# Fitting a minibinder to XerD

Our target was XerD from Ferrimonas, a site-specific recombinase of the family that cuts and rejoins DNA. The site combined helices and loops, with many basic side chains and a few hydrophobic patches.

Here is the target, possibly just one domain of the protein: MGQLMPGDTSAELLSLSPALVYLQELGSDLSRQKMISYLNVIARLLNLDHYRQIDWAVIGKPQVLYLLDQLRRGALMRRPSDQGRSPNTVNLYLALIKGVARRAYEMGLYEHRHYSQIQSIRRLRGSRVSKGREVSKAEIQSLLTQCRQDSGPKGCRDFALLSLLFGTGVRRAELVGIDLAHLDRDQATVRVIGKGNKERLLYLNPSTLTALIEYIDTLRGDADGPLFQPITKLGDLISRRMTPQAVKVIIDARNRQARVASFSPHDGRRTFATQLLGKGVDLHTVQRLMGHASIDTTRQYDMRGEEVMRQAVSLLE

And here is the starting binder, with three helices and 66 residues: SIEDIVTKEQLETFLKLASSNPDKTIEELKIEFLLAFEDTEDGDWTEQQLAEKFEVLKKIFEEEFQ

Folding the sequences together gives this model.
Amino acid sequence: MGQLMPGDTSAELLSLSPALVYLQELGSDLSRQKMISYLNVIARLLNLDHYRQIDWAVIGKPQVLYLLDQLRRGALMRRPSDQGRSPNTVNLYLALIKGVARRAYEMGLYEHRHYSQIQSIRRLRGSRVSKGREVSKAEIQSLLTQCRQDSGPKGCRDFALLSLLFGTGVRRAELVGIDLAHLDRDQATVRVIGKGNKERLLYLNPSTLTALIEYIDTLRGDADGPLFQPITKLGDLISRRMTPQAVKVIIDARNRQARVASFSPHDGRRTFATQLLGKGVDLHTVQRLMGHASIDTTRQYDMRGEEVMRQAVSLLE
Amino acid sequence: SIEDIVTKEQLETFLKLASSNPDKTIEELKIEFLLAFEDTEDGDWTEQQLAEKFEVLKKIFEEEFQ
């Protein structure tokens, strides 16, 4: 009786899948659903539609190392990240792969050498080293000047986008999620949904607010929907949400045009935070402005904390 | 104790940041630490949790780098 390929849907053929055996041995439906989600990420990295299609017989050490590299780089993350997945998360995927590989070995799909090579793959070390750079004030000015020299619609939009990025340190995912209704012109604030679906306010200094108002009033208009929208090659604004990748494309294009060294959207956050520290802003205020932590303040709104945050962002004019 | 407040990954990351950046202040190192972990998959730290972590990391920094 020969081995059967993954992807068959009969109940008998499914019982031969190492992944299905692994999943059936998990102790809870919640654990099973979580591992199915991880297995489907692995399947998509292999250009497959479903984890049942994975042919474990051809998964060896080189394929596992490829998968771990893609996972580490952040491939298929729901929220884009310049830093990728944490070592802890990649190690969870490795543990899953080793668990399924053990079942494949027990089912006769691997010779011992093949199995041992997979099991020899070491966990990632537990450190994360931040990559990137601070963007200088002169470089920011060059980027903004280049946007102004571009008389087309993209110049107007990109000026506002870069002003917001550097003026508030907004995350790329937060930026593309901003709707027009989230802007409060009178309070000079933008509401964003951050990590864990928690809302926070971005506080806008005068130049950032002016840039946003100019973009809205001269190009975007007042229709409901995303604040930042794609623009066609012909200069037409498309009423839909920009992707997080589009932000990177915009930054890369403006870097080339302004002859500014490469940086990522994440470097905008680094720049914002380090400039505030350099101006003497305390770490706690910077943490709040960056959305790094939240406090349950439902009992009382802290007006003094709000004023401190507004004063801090004004230091970046 | 310490491992209950700061995980091994967090400690190793902070120590590498500190050793790789001898000219950065403790406050700048705390920011780099936050940036290294801001896109993790699970759980936000509360301000209280961060304060506890940074007290531990500050003590280690003072012992190792001052």

Every structure and binding effect you will meet was computed rather than measured. Each round altered the running best, initially this starting design, and was judged against it.

## The first and third helices

In round one, the binder's Lys8Glu variant was evaluated, and the predicted verdict was strongly detrimental. Lys8, in the first helix, had no stable partner on the target, and the variant could not be placed reliably. The charge was reversed, but no direct contact explained the loss.

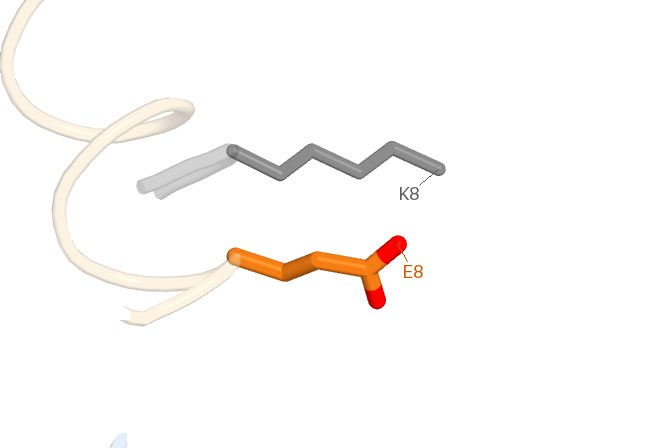
Lys8Glu, with the old side chain gray and the new one orange; target residues, blue in close-ups, are too distant to appear here. Here and below, any dashes link polar atoms that lie close in one sampled model; a bond that most other predictions lack is treated as absent in the text.

With Glu47Arg applied in round two, predicted binding fell steeply. Glu47, in the third helix, had made a salt bridge to target Arg288 and a hydrogen bond to target His284, while resting against the target's Ala293 and Ile295. The variant's position was uncertain, but a positive charge facing Arg288 plausibly turned attraction into repulsion.

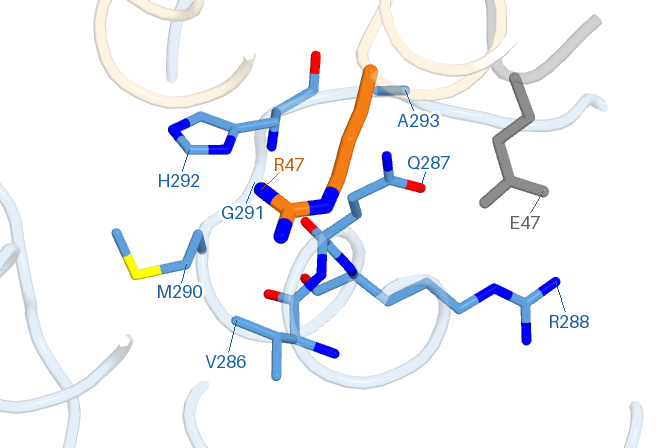
Glu47Arg, overlaid on the earlier pose near target Gln287, Arg288 and Ala293.

## The hydrophobic face and a nearby salt bridge

Round three, Leu34Asn: a worse binder, by prediction. Leu34, in the second helix, had lain against target Gln287 and His292. No dependable pose emerged with asparagine, which is polar and probably covered that surface less well.

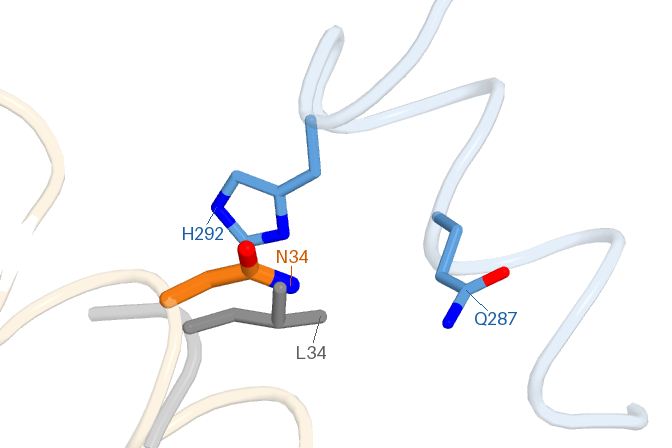
Leu34Asn, overlaid on the earlier pose beside target Gln287 and His292.

In round four, Phe54Ile was computed to reduce affinity. The binder's Phe54 had reached from the third helix to target Leu283. Isoleucine is also hydrophobic, but shorter and branched, so it may have filled the space poorly. The new complex was too uncertain to tell us.

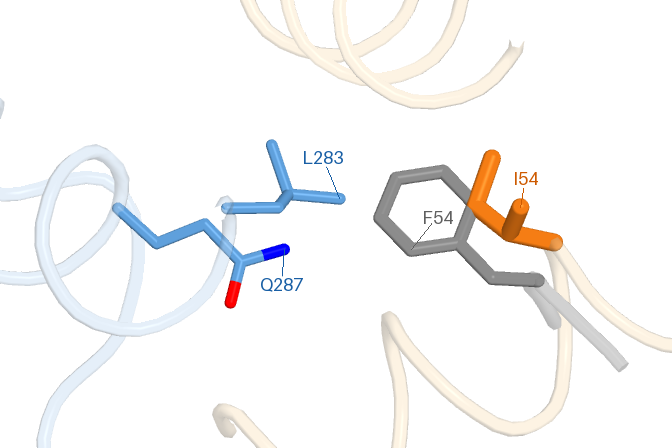
Phe54Ile, overlaid on the earlier pose beside target Leu283 and Gln287.

Round five evaluated Glu32Ser, and the computed verdict was severely detrimental. Glu32, in the second helix, had formed a salt bridge with target Arg270. Serine has neither the charge nor the reach for that pairing, which may be why the variant found no convincing position.

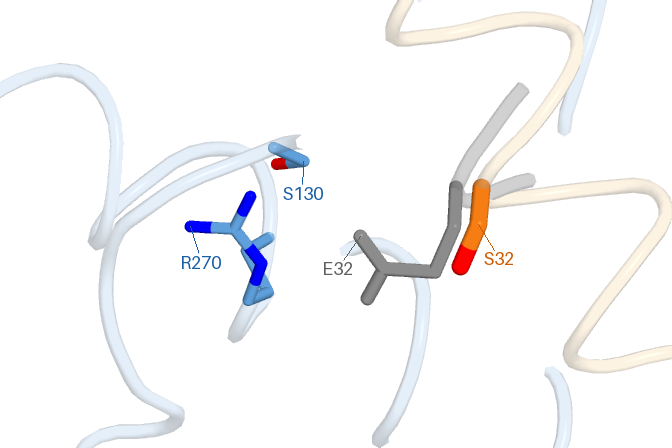
Glu32Ser, overlaid on the earlier pose near target Ser130 and Arg270.

## The rim of the interface

When Thr40Trp went into the binder in round six, modelled binding dropped sharply. Thr40, in the loop after the second helix, had only grazed target Lys195. A bulky indole might have crowded that loop, though we had no trustworthy pose to confirm it.

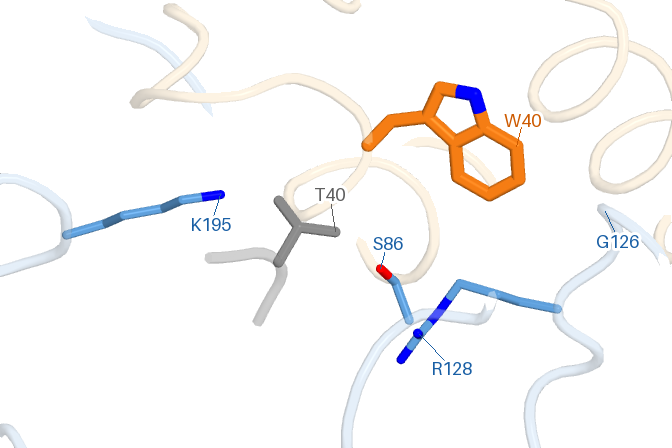
Thr40Trp, overlaid on the earlier pose near target Ser86, Arg128 and Lys195.

Round seven, Glu9Lys: a much worse binder in the prediction. Glu9, in the first helix, had held no consistent contact, and the variant's placement was unresolved. Extra positive charge may have been unwelcome near so basic a site, but the contacts did not establish that.

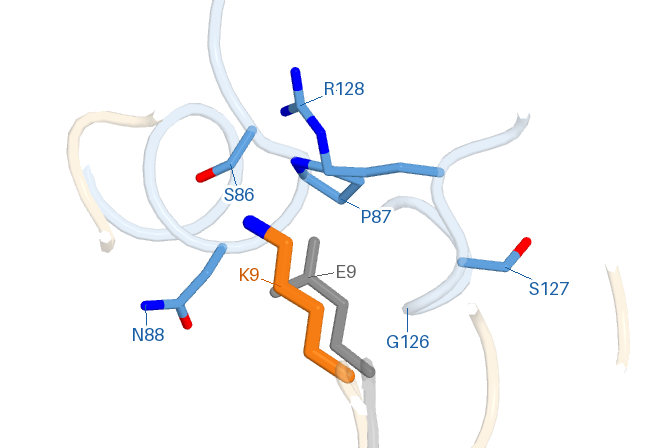
Glu9Lys, overlaid on the earlier pose near target Asn88, Ser127 and Arg128.

In round eight, Glu28Val was predicted to lower affinity greatly. Glu28, in the second helix, had merely brushed target Leu277, too little to explain the result, and no clear pose followed. Perhaps the lost charge mattered, or valine's reluctance to sit in a helix.

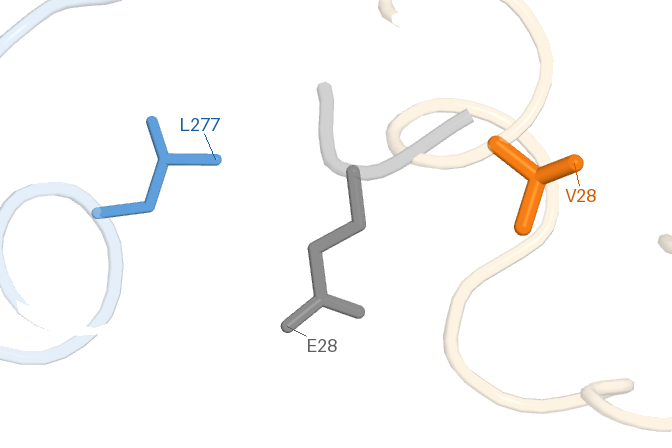
Glu28Val, overlaid on the earlier pose beside target Leu277.

Round nine assessed Glu27Tyr, one position earlier in that helix, and the predicted verdict was detrimental. Glu27 had lightly touched target Leu277 and Leu283. You might expect an aromatic ring to suit two leucines, yet the variant could not be positioned with confidence. Tyrosine may have been too large, or the acid may have been useful.

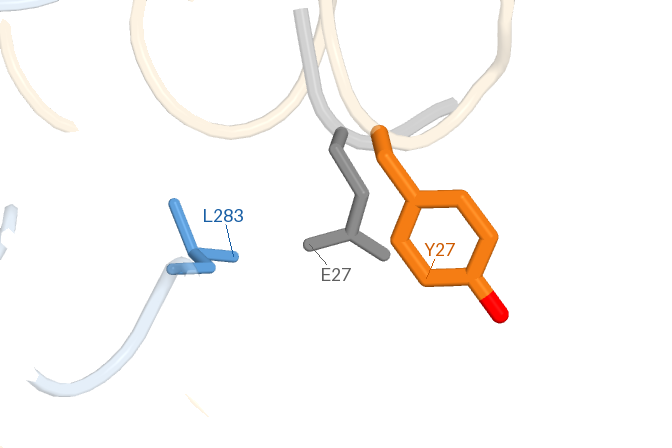
Glu27Tyr, overlaid on the earlier pose beside target Leu283.

## The second helix and its adjoining loop

With Leu35Met applied in round ten, predicted binding stayed about level. Leu35 had nestled against target His266 and Arg270, and the flexible methionine also reached Arg269. The pose shifted, bringing binder Lys8 and Leu11 onto target Leu30, while binder Ile31 and Phe54 lost target Ala273 and Leu283, respectively. Gains and losses seemingly cancelled, and the change was not kept.

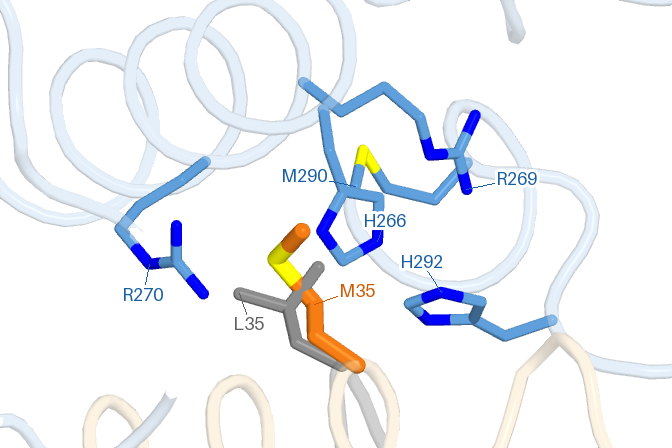
Leu35Met, with the old binder overlaid on the new pose near target His266, Arg269 and Arg270.

Round eleven, Glu41Asp: a far poorer binder, as computed. This loop glutamate had no persistent target contact, and the variant had no reliable pose. Aspartate kept the charge and might have altered the loop's shape, but the contacts offered no explanation. The starting design remained the running best.

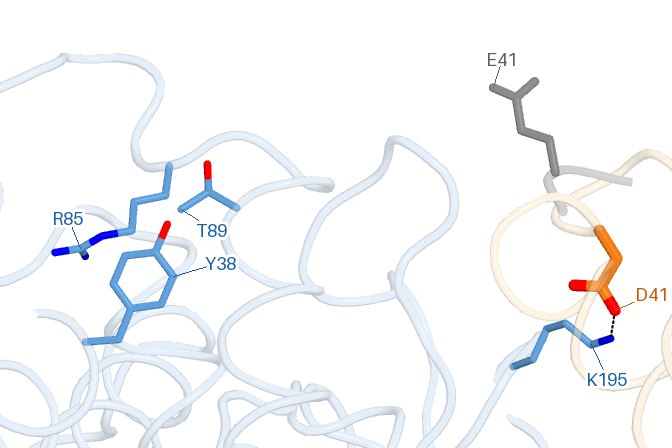
Glu41Asp, shown with target Tyr38, Arg85, Thr89 and Lys195.

In round twelve, Glu27Asp was predicted to enhance affinity. Where glutamate had skimmed target Leu277 and Leu283, aspartate settled against both, in a shifted pose that separated binder Phe54 from target Leu283. Taken with the tyrosine result, this suggested that a compact side chain let the second helix sit closer. Asp27 was carried forward into the running best.

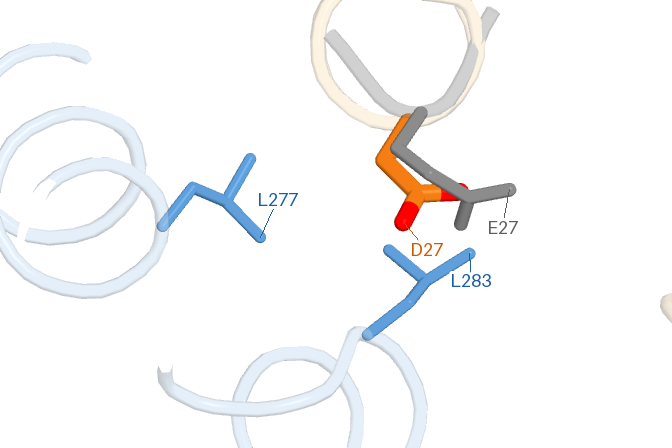
Glu27Asp, with the old binder overlaid on the new pose beside target Leu277 and Leu283.

Round thirteen evaluated Lys30Leu + Leu35Met + Trp45Pro, and the predicted verdict was beneficial. In the second helix, binder Leu30 kept the lysine's contact with target Leu283, now pairing two hydrophobic side chains. Binder Met35 retained target His266 and Arg270 and added Arg269 and Met290. In the binder's loop, Trp45 had scarcely reached target His292, whereas Pro45 made backbone hydrogen bonds to target Ser294. Proline may have held that backbone in a suitable shape.

The pose moved again. Binder Ile31 gained contact with target Val286, and binder Glu38 and Leu50 closed against target His292. Meanwhile, binder Leu34 and Glu38 lost their packing against target Gln287 and Arg269, respectively. All three changes joined the running best, and we could not credit any single one. Remember that Leu35Met alone had looked neutral in the starting design.

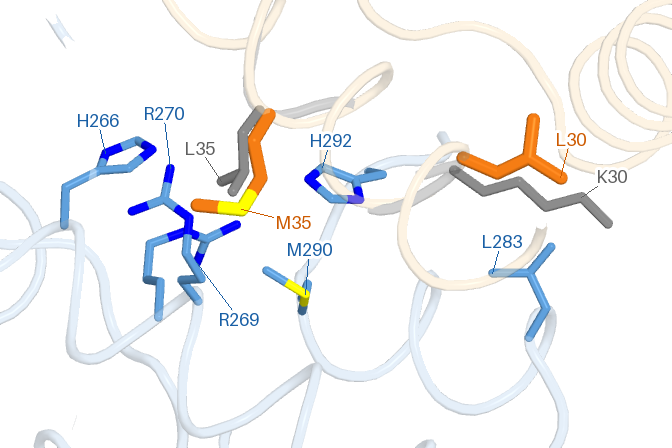
Lys30Leu + Leu35Met, with the old binder overlaid on the new pose near target His266, Arg269, Arg270, Leu283 and Met290.

## The first helix and the loop

Once Lys16Glu was applied in round fourteen, predicted binding went up. Lys16, in the first helix, had touched target Val129 at the start but had no stable partner in the running best. Glutamate formed hydrogen bonds to target Asn91 and Ser127 and leaned on Asn91 and Val129. Elsewhere, binder Glu47 gained a hydrogen bond to target Gln287. A hydrogen-bond acceptor apparently suited the polar patch around Asn91, and Glu16 was kept.

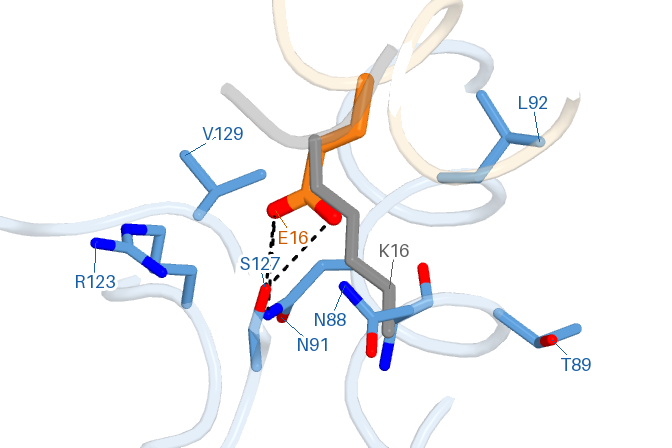
Lys16Glu, shown with target Asn91, Ser127 and Val129.

Round fifteen, Glu41Pro: essentially no change in predicted binding. Glu41 by then lay just within reach of target Lys195, while proline made no lasting contact. Binder Asp42 gained a backbone hydrogen bond to that lysine and Asp44 a salt bridge, but binder Glu16 lost its bond to target Ser127. Since aspartate had fared badly here in the starting design, charge alone seemed not to govern this position. Proline was not kept.

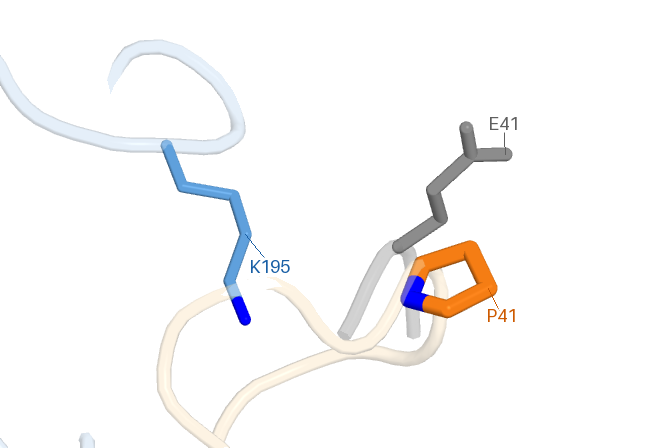
Glu41Pro, shown with target Lys195.

## The whole interface

The best design overall came from round fourteen and carried Lys16Glu + Glu27Asp + Lys30Leu + Leu35Met + Trp45Pro. It was predicted to bind far better than the start, and its interface was modelled with confidence.

Here is its sequence: SIEDIVTKEQLETFLELASSNPDKTIDELLIEFLMAFEDTEDGDPTEQQLAEKFEVLKKIFEEEFQ

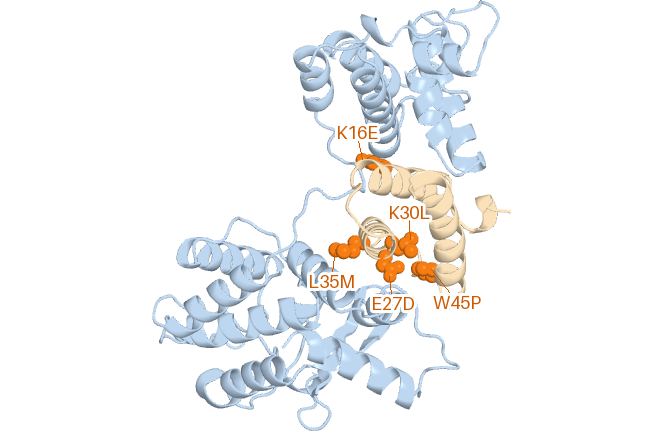
The final complex, with the target pale blue, the binder pale orange and the side chains that differ from the start as orange spheres.

So what did this target want? The predictions favored acids facing its basic and polar residues. In the final model, binder Glu9 paired with target Arg128, and Glu12 with target Lys34. Binder Glu32 met target Arg270, Glu38 met target Arg171 and Arg269, and Glu47 met target Arg288 and Arg299. Binder Glu16 supplied hydrogen bonds.

They also favored a hydrophobic face, with binder Leu30, Ile31 and Phe54 around target Leu283, and binder Leu34 and Leu50 against target His292. Binder position 35 accepted leucine or methionine, position 27 did best with a short acid, and Pro45 presented the loop backbone to target Ser294, though it was never tested alone.

The predictions argued against making binder positions 9 or 47 positive, removing the acids at 28 or 32, placing large aromatics at 27 or 40, and using asparagine at 34 or isoleucine at 54. They also penalized Lys8Glu and Glu41Asp heavily, so a residue without a steady target contact was not necessarily free to change.